The target is a Zn-ribbon domain-containing OB-fold protein from Bacillaceae.

Target sequence: MEYAYTMDPFPQQTKQFTKLYTYYDNLRNGNLTTTKCQNCENISYPVKSVCPECLSDQFEWISLPHEGTIEAFTIQEIGIPAGYSGPLIFALVNVGPIRMYTQIVNSQIEDIEINKKVTLHVLKVPDSPFSKDRVLPTFQLI

Starting minibinder sequence: GDDDEEDLELLRRFREKAKKIPDNPDELEDFMDDFDRAEDEGEINYDIALVIIDILIFYAIKLIEKGKPDKSDIEKVQKFIIKHYNRYFFGFPQ

This is the structural model for those sequences.
């Protein structure tokens, strides 16, 4: 992924840059988490510092299952960024209390189907001069 | 702070727009256009971007459950989500 090193495309994940650094710390430790609102108990993903249902900023971290089921998917064949090989697979994955829209990796396109089982793959992304040890949540076919 | 209040007002605006989506499919595209305009004007930051996108997903799902949107509308929402999740959460280029 040589091109990605020259155009750091990945989000900053530390306390200096985001109120959501705990999510990424949890993910680096192999724990997929999200926020549960303390006012209305809404659970949603991706993680947020403000509840989308009631706008409270009071929440707690909860753990999510690491296995899920594909409910929908899209193949991106056009506009593949330099440094990546296409196509890219994106899926809506049911992970217990929530649905995650995320990338499917380490999987053949012809094997992707609705209702297939997938498991969390914590994707380590390349370091940049300014950021190290960054991760992304992805899934892969079981 | 004052910036937090402006963020909350923007979130309330988008939430009220999104509530109309299940009954008015045209509001789906209006929502997405308004987000892109707010982004161009520098009003969107990482914290509120993800909240606004989740609000859209929640109400777009309600529209789908009613069976109102055609395939073209669903594809537009998927492209919008991919673009902005890649920017604000996954870090992939747009």
């Amino acid at each position: 992924m040589e091109y990605a090193y020259t155009m750091d495309p990945f989000p900053q994940q530390t306390k200096q840059f985001t109120k959501l650094y705990t999510y990424y710390d949890n993910l680096r430790n192999g724990n997929l988490t999200t926020t549960k609102c303390q006012n209305c108990e809404n659970i949603s993903y991706p993680v947020k510092s403000v509840c989308p249902e009631c706008l409270s900023d009071q929440f707690e971290w909860i753990s999510l299952p690491h296995e899920g089921t594909i409910e929908a998917f899209t193949i991106q064949e056009i506009g593949i960024p330099a440094g990546y090989s296409g196509p890219l697979i994106f899926a809506l994955v049911n992970v217990g209390p929530i649905r995650m829209y995320t990338q499917i990796v380490n999987s053949q396109i012809e094997d992707i189907e609705i209702n297939k089982k997938v498991t969390l793959h914590v994707l380590k992304v390349p370091d940049s001069p300014f950021s190290k040890d960054r991760v992304l949540p992805t899934f892969q076919l079981i | 702070g004052d910036d937090d209040e402006e963020d909350l007002e923007l979130l309330r605006r988008f939430r009220e727009k999104a509530k109309k989506i299940p009954d008015n499919p045209d509001e789906l595209e209006d929502f997405m256009d308004d987000f892109d305009r707010a982004e161009d004007e520098g009003e969107i930051n990482y914290d509120i971007a993800l909240v606004i996108i989740d609000i859209l997903i929640f109400y777009a799902i309600k529209l789908i459950e009613k069976g109102k949107p055609d395939k073209s509308d669903i594809e537009k929402v998927q492209k919008f989500i991919i673009k902005h999740y890649n920017r604000y959460f996954f870090g992939f280029p747009q």

All structures and binding outcomes here are computational predictions, a model's plausible guesses rather than measured results.

## Variant 1

Q: What does Phe58Asn, in the binder's third helix, do?

A: It ranks about level with the starting design, which remains the baseline. The model cannot place either version on the target with confidence, so there are no reliable contacts to compare.

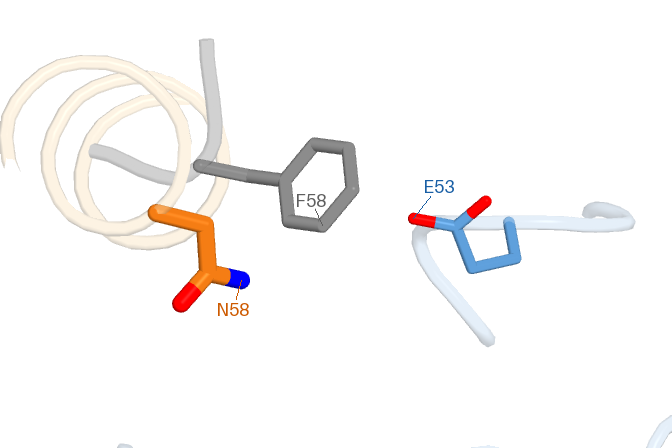
Phe58Asn near target Glu53, with the old side chain in gray, the new one in orange and target residues in blue. The close-ups each come from a single predicted structure, whose polar contacts are dashed; some don't hold up in repeat predictions, and the text doesn't count them.

## Variant 2

Q: How does Phe89Ile, in the fourth helix, fare?

A: It ranks worse and is dropped. A branched side chain replaces the aromatic ring, but with both placements uncertain, contacts cannot explain the decline.

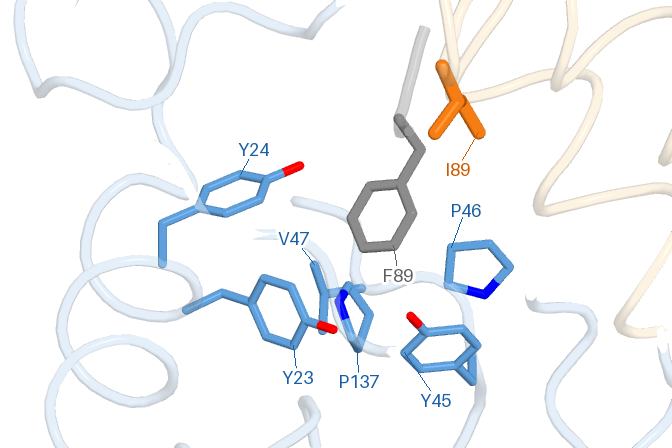
Phe89Ile with target Tyr23, Tyr24, Tyr45, Pro46, Val47 and Pro137.

## Variant 3

Q: What follows from Asp54Ser in the third helix?

A: The modelled interface improves, and this becomes the baseline. The binder now takes a definite position, with Ser54 against target Pro46 and Lys48. A small, neutral side chain may be easier to bury there than a carboxylate, even with a lysine nearby.

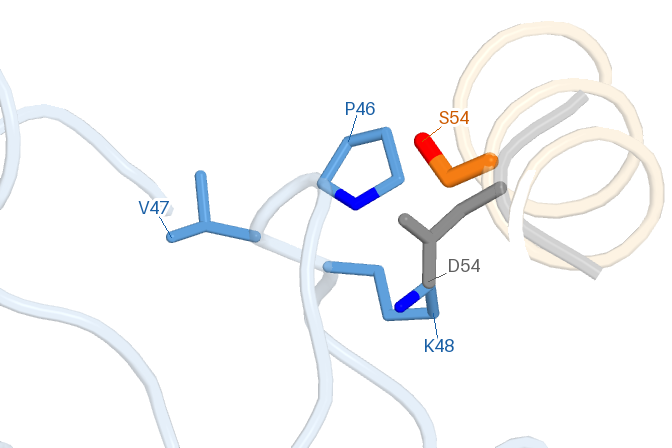
Asp54Ser with target Pro46, Val47 and Lys48, the old binder overlaid on the new pose.

## Variant 4

Q: Does Ser72Lys, in the fourth helix, matter?

A: Predicted binding is essentially unchanged, so serine stays. Neither residue touches the target consistently, which probably leaves the added length and charge with little to act on.

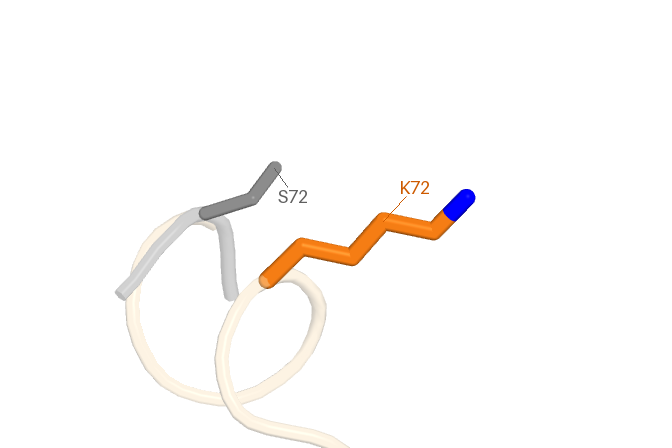
Ser72Lys, with no target residue near enough to show.

## Variant 5

Q: What happens with Phe58Asp in the third helix?

A: Predicted affinity is lower, and the mutation is discarded. Phe58 rests against target Ser44 and Pro52, whereas aspartate finds no lasting partner. Binder Tyr59 also loses its hydrogen bond to the target's Pro52 backbone, and binder Ile61 and Ile64 leave target Leu92. The ring seems to help seat the whole helix.

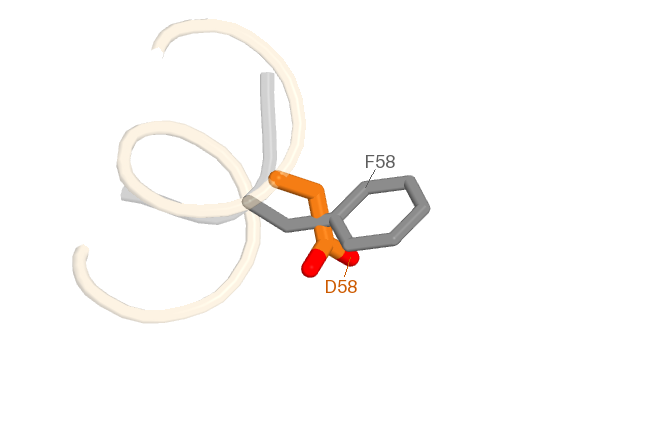
Phe58Asp, the old binder overlaid on the new pose, with no target residue in range.

## Variant 6

Q: And Phe58Ile at the same position?

A: This ranks worse than the baseline, so phenylalanine stays. The model can no longer place the binder confidently. Hydrophobicity alone appears insufficient: target Ser44 and Pro52 may need the ring's reach and flat face.

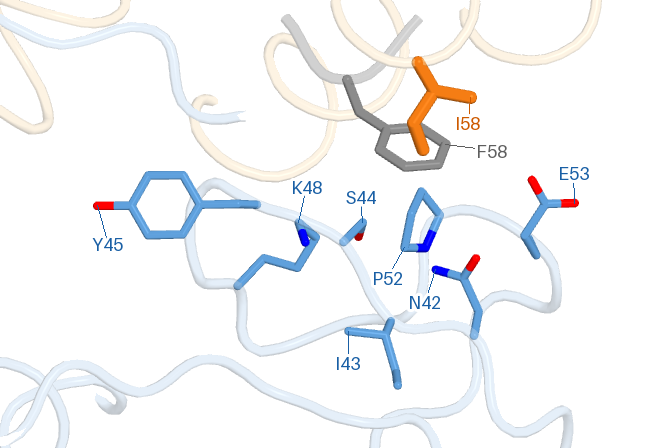
Phe58Ile with target residues including Ser44, Tyr45, Lys48 and Pro52.

## Variant 7

Q: What is the effect of Glu65Ala in the third helix?

A: The ranking holds about steady, and the baseline is kept. Alanine still touches target Arg99 but cannot form glutamate's salt bridge to it. A new salt bridge between binder Lys62 and target Glu53 may compensate, or the original may contribute little.

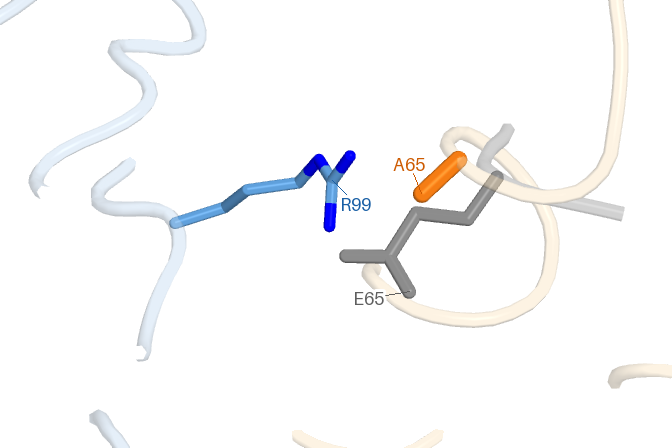
Glu65Ala beside target Arg99.

## Variant 8

Q: How does the third helix respond to Tyr59His?

A: The modelled interface deteriorates, so tyrosine is retained. Tyr59 hydrogen-bonds to the backbone of target Pro52, which the shorter histidine presumably cannot reach. The binder shifts: its Ile57 leaves target Pro46, and its Phe58 leaves target Ser44 and Pro52. Binder Tyr85 and Phe89 meet target Tyr101 and Pro46 respectively, apparently without making up the loss.

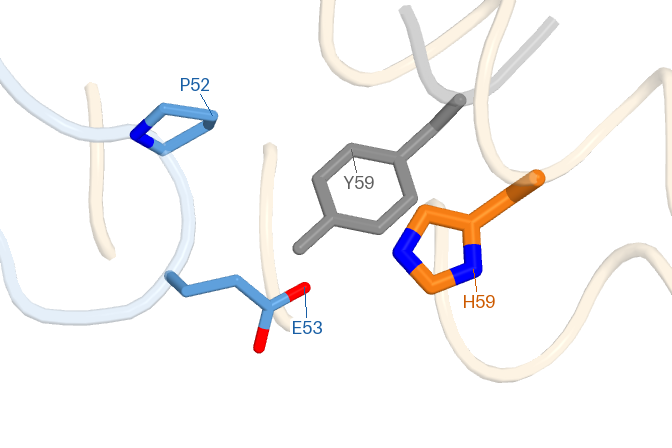
Tyr59His with target Pro52 and Glu53.

## Variant 9

Q: What comes of Gln78Asn in the fourth helix?

A: Predicted affinity is much the same, and the baseline stands. Glutamine's hydrogen bond to target Thr74 disappears, and the shorter asparagine only grazes target Tyr101. That bond seems to be worth little.

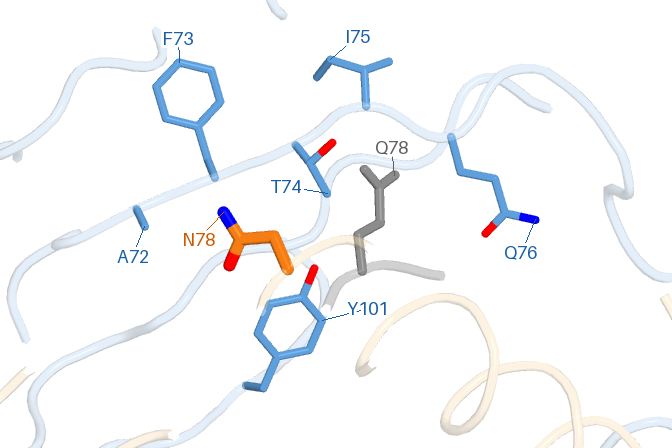
Gln78Asn with target Ala72 through Gln76 and Tyr101.

## Variant 10

Q: What about Gln78Leu at that position?

A: Predicted binding is stronger, making this the new baseline. In place of the hydrogen bond to target Thr74, leucine lies along the target strand at Ala72, Phe73 and Thr74. Binder Ile82 gains contact with target Phe90, and binder Tyr85 with target Tyr101. Since the two amides rank alike, nonpolar packing probably matters more here than hydrogen bonding.

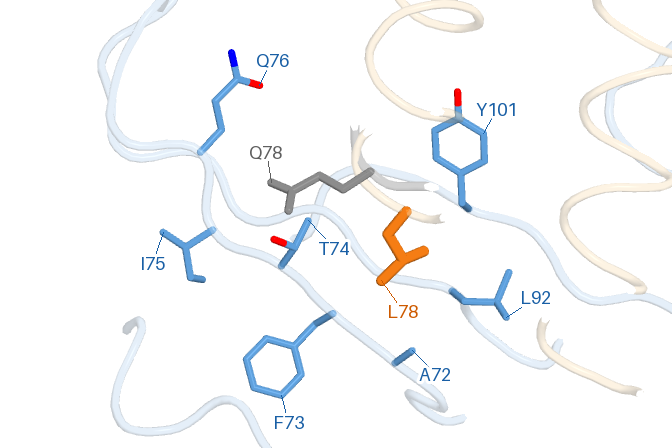
Gln78Leu with target Ala72 through Gln76, Leu92 and Tyr101.

## Variant 11

Q: Where does His84Ile, in the fourth helix, rank?

A: It ranks worse and is set aside. Neither side chain has a persistent target contact, yet the binder moves. Its Arg15, Ile55 and Ile57 lose target Leu55, Pro52 and Pro46 respectively, while its Leu8, Leu50 and Val51 pick up target Leu55, Pro46 and Lys48. The effect looks indirect, and the contacts do not reveal its cause.

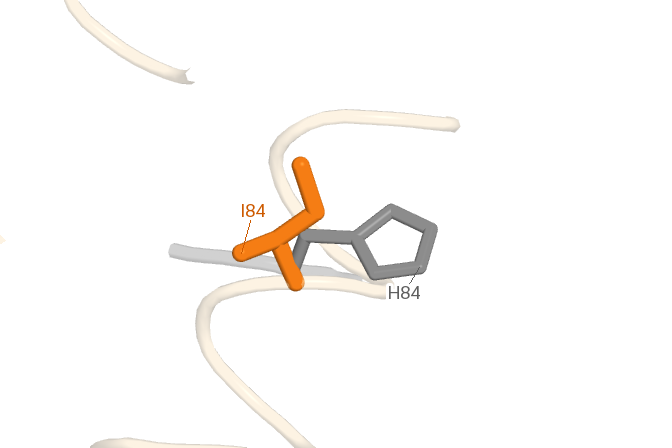
His84Ile, with no target residue close enough to draw.

## Variant 12

Q: What does Ala60Leu do in the third helix?

A: Predicted affinity is far lower, so alanine stays. Neither residue engages the target steadily. Although binder Ser54 gains contact with target Pro46, binder Ile57 loses it, and binder Phe58 comes away from target Ser44 and Pro52. Leucine's bulk may crowd the binder's own core and displace this helix.

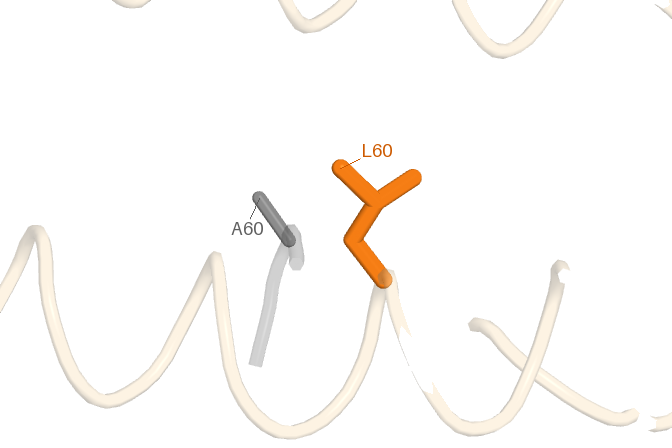
Ala60Leu, with no target residue nearby to display.

## Variant 13

Q: How does Tyr59Asp, in the third helix, compare with the baseline?

A: The modelled interface deteriorates sharply, and the mutation is rejected. Tyrosine both leans on target Pro52 and hydrogen-bonds to its backbone; aspartate does neither. As with histidine, binder Ile57 and Phe58 lose their hold too. Short and charged, aspartate is probably an even poorer substitute for the ring and its hydroxyl.

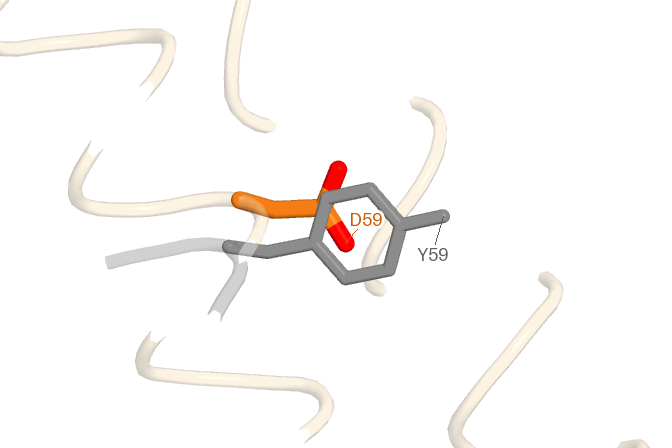
Tyr59Asp, the old binder overlaid on the new pose, with no target residue in range.

## Variant 14

Q: What results from Tyr85Gln in the fourth helix?

A: Predicted binding is weaker, so Tyr85 remains. It hydrogen-bonds to target Tyr45 and nestles against target Pro46 and Tyr101, while glutamine bonds to target Gln76 instead. Some contacts appear elsewhere, such as binder Phe58 with target Asn42, but binder Arg12, Ile82 and Phe92 lose target Leu55, Tyr101 and Tyr84 respectively. A relocated hydrogen bond seems unable to replace the aromatic packing.

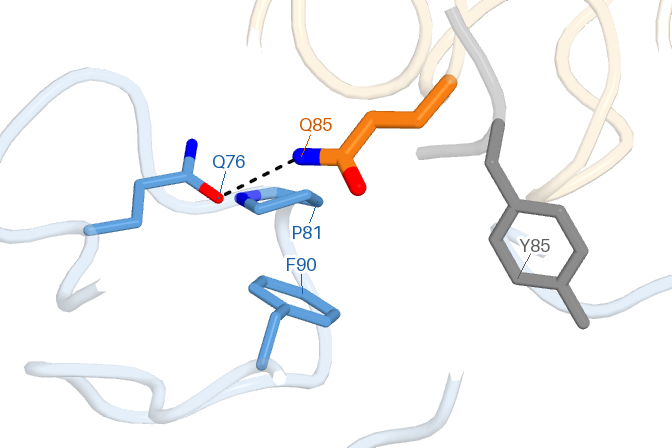
Tyr85Gln with target Gln76, Pro81 and Phe90, the old binder overlaid on the new pose.

## Variant 15

Q: What happens with Ile61Ala in the third helix?

A: The variant ranks worse and is not kept. Isoleucine reaches target Leu92 and Arg99, but alanine retains only Arg99. Binder Arg15, Ile57 and Phe58 also lose target Leu55, Pro46 and Ser44 respectively, though binder Val51 and Ser54 gain target Lys48 and Pro46. Nonpolar bulk against target Leu92 likely steadies the helix.

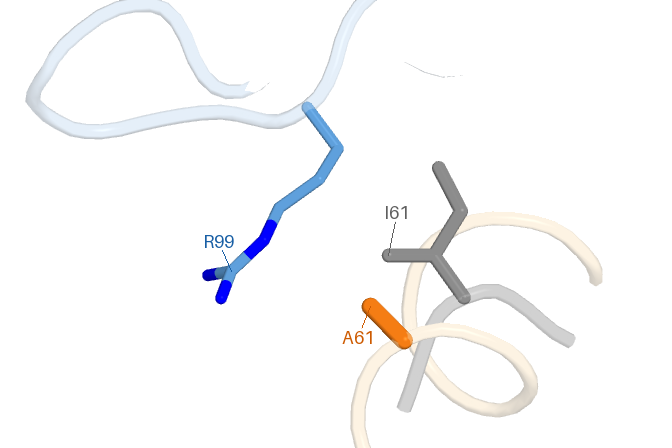
Ile61Ala beside target Arg99, the old binder overlaid on the new pose.

## Variant 16

Q: What happens with Ile82Ala in the fourth helix?

A: Predicted affinity is much higher, and the mutation is carried forward. Isoleucine touches target Thr74, Phe90 and Tyr101, while alanine touches only Tyr101. Its neighbours gain, however: binder Lys79 meets target Thr74, binder Tyr85 settles against target Tyr45, and binder Asn86 reaches target Tyr101. Farther off, binder Val51 loses target Val50. Isoleucine may have propped the helix away from the target's strands, and alanine also suits a helix well.

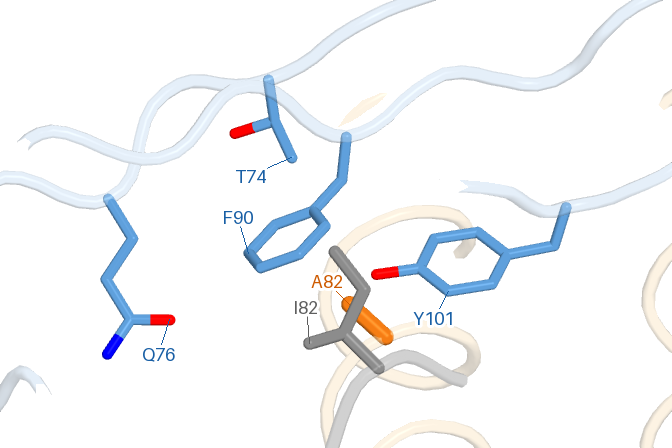
Ile82Ala with target Thr74, Gln76, Phe90 and Tyr101.

## The resulting design

The best design combines Asp54Ser, Gln78Leu and Ile82Ala. It ranks far better than the start, and its interface is predicted with confidence.

Final sequence: GDDDEEDLELLRRFREKAKKIPDNPDELEDFMDDFDRAEDEGEINYDIALVIISILIFYAIKLIEKGKPDKSDIEKVLKFIAKHYNRYFFGFPQ

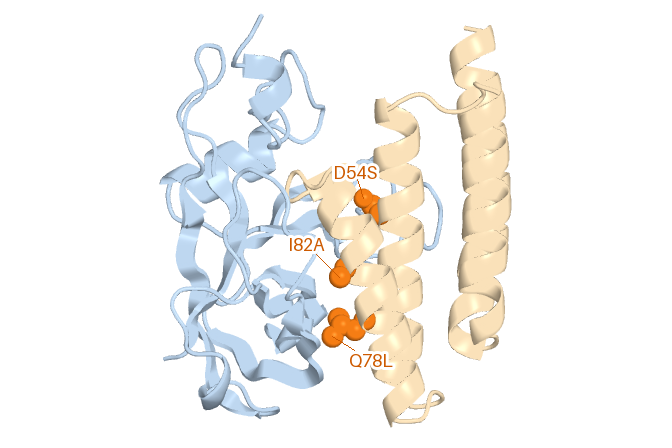
The final complex, with the target in pale blue, the binder in pale orange and the mutated side chains as orange spheres.

## What this target wants

Along the binder's third helix, the predictions favor a small, neutral Ser54 beside target Pro46 and Lys48, an aromatic Phe58 against target Ser44 and Pro52, and Tyr59 with its hydroxyl reaching the target's Pro52 backbone. They also favor a sizeable nonpolar Ile61 against target Leu92. Binder Glu65's salt bridge to target Arg99 appears optional.

Along the fourth helix, they favor nonpolar Leu78 against target Ala72 through Thr74, small Ala82 by target Tyr101, and aromatic Tyr85 among target Tyr45, Pro46 and Tyr101. Binder Phe89, which ends up against target Pro46, ranked above isoleucine in the starting design.

Other modelled contacts were never tested by mutation. These include the binder's first helix against target Val50, Glu53 and Leu55, binder Phe90 against target Tyr101 through Gln103, and binder Phe92 against target Pro81, Tyr84, Leu88 and Phe90.

The predictions argue against aspartate at binder positions 54, 58 and 59, replacing the aromatic residues at 58, 59 and 85, trimming Ile61, and bulk at 82. Leucine at 60 and isoleucine at 84 are also disfavored, showing that residues with no lasting target contact can still unsettle the modelled interface.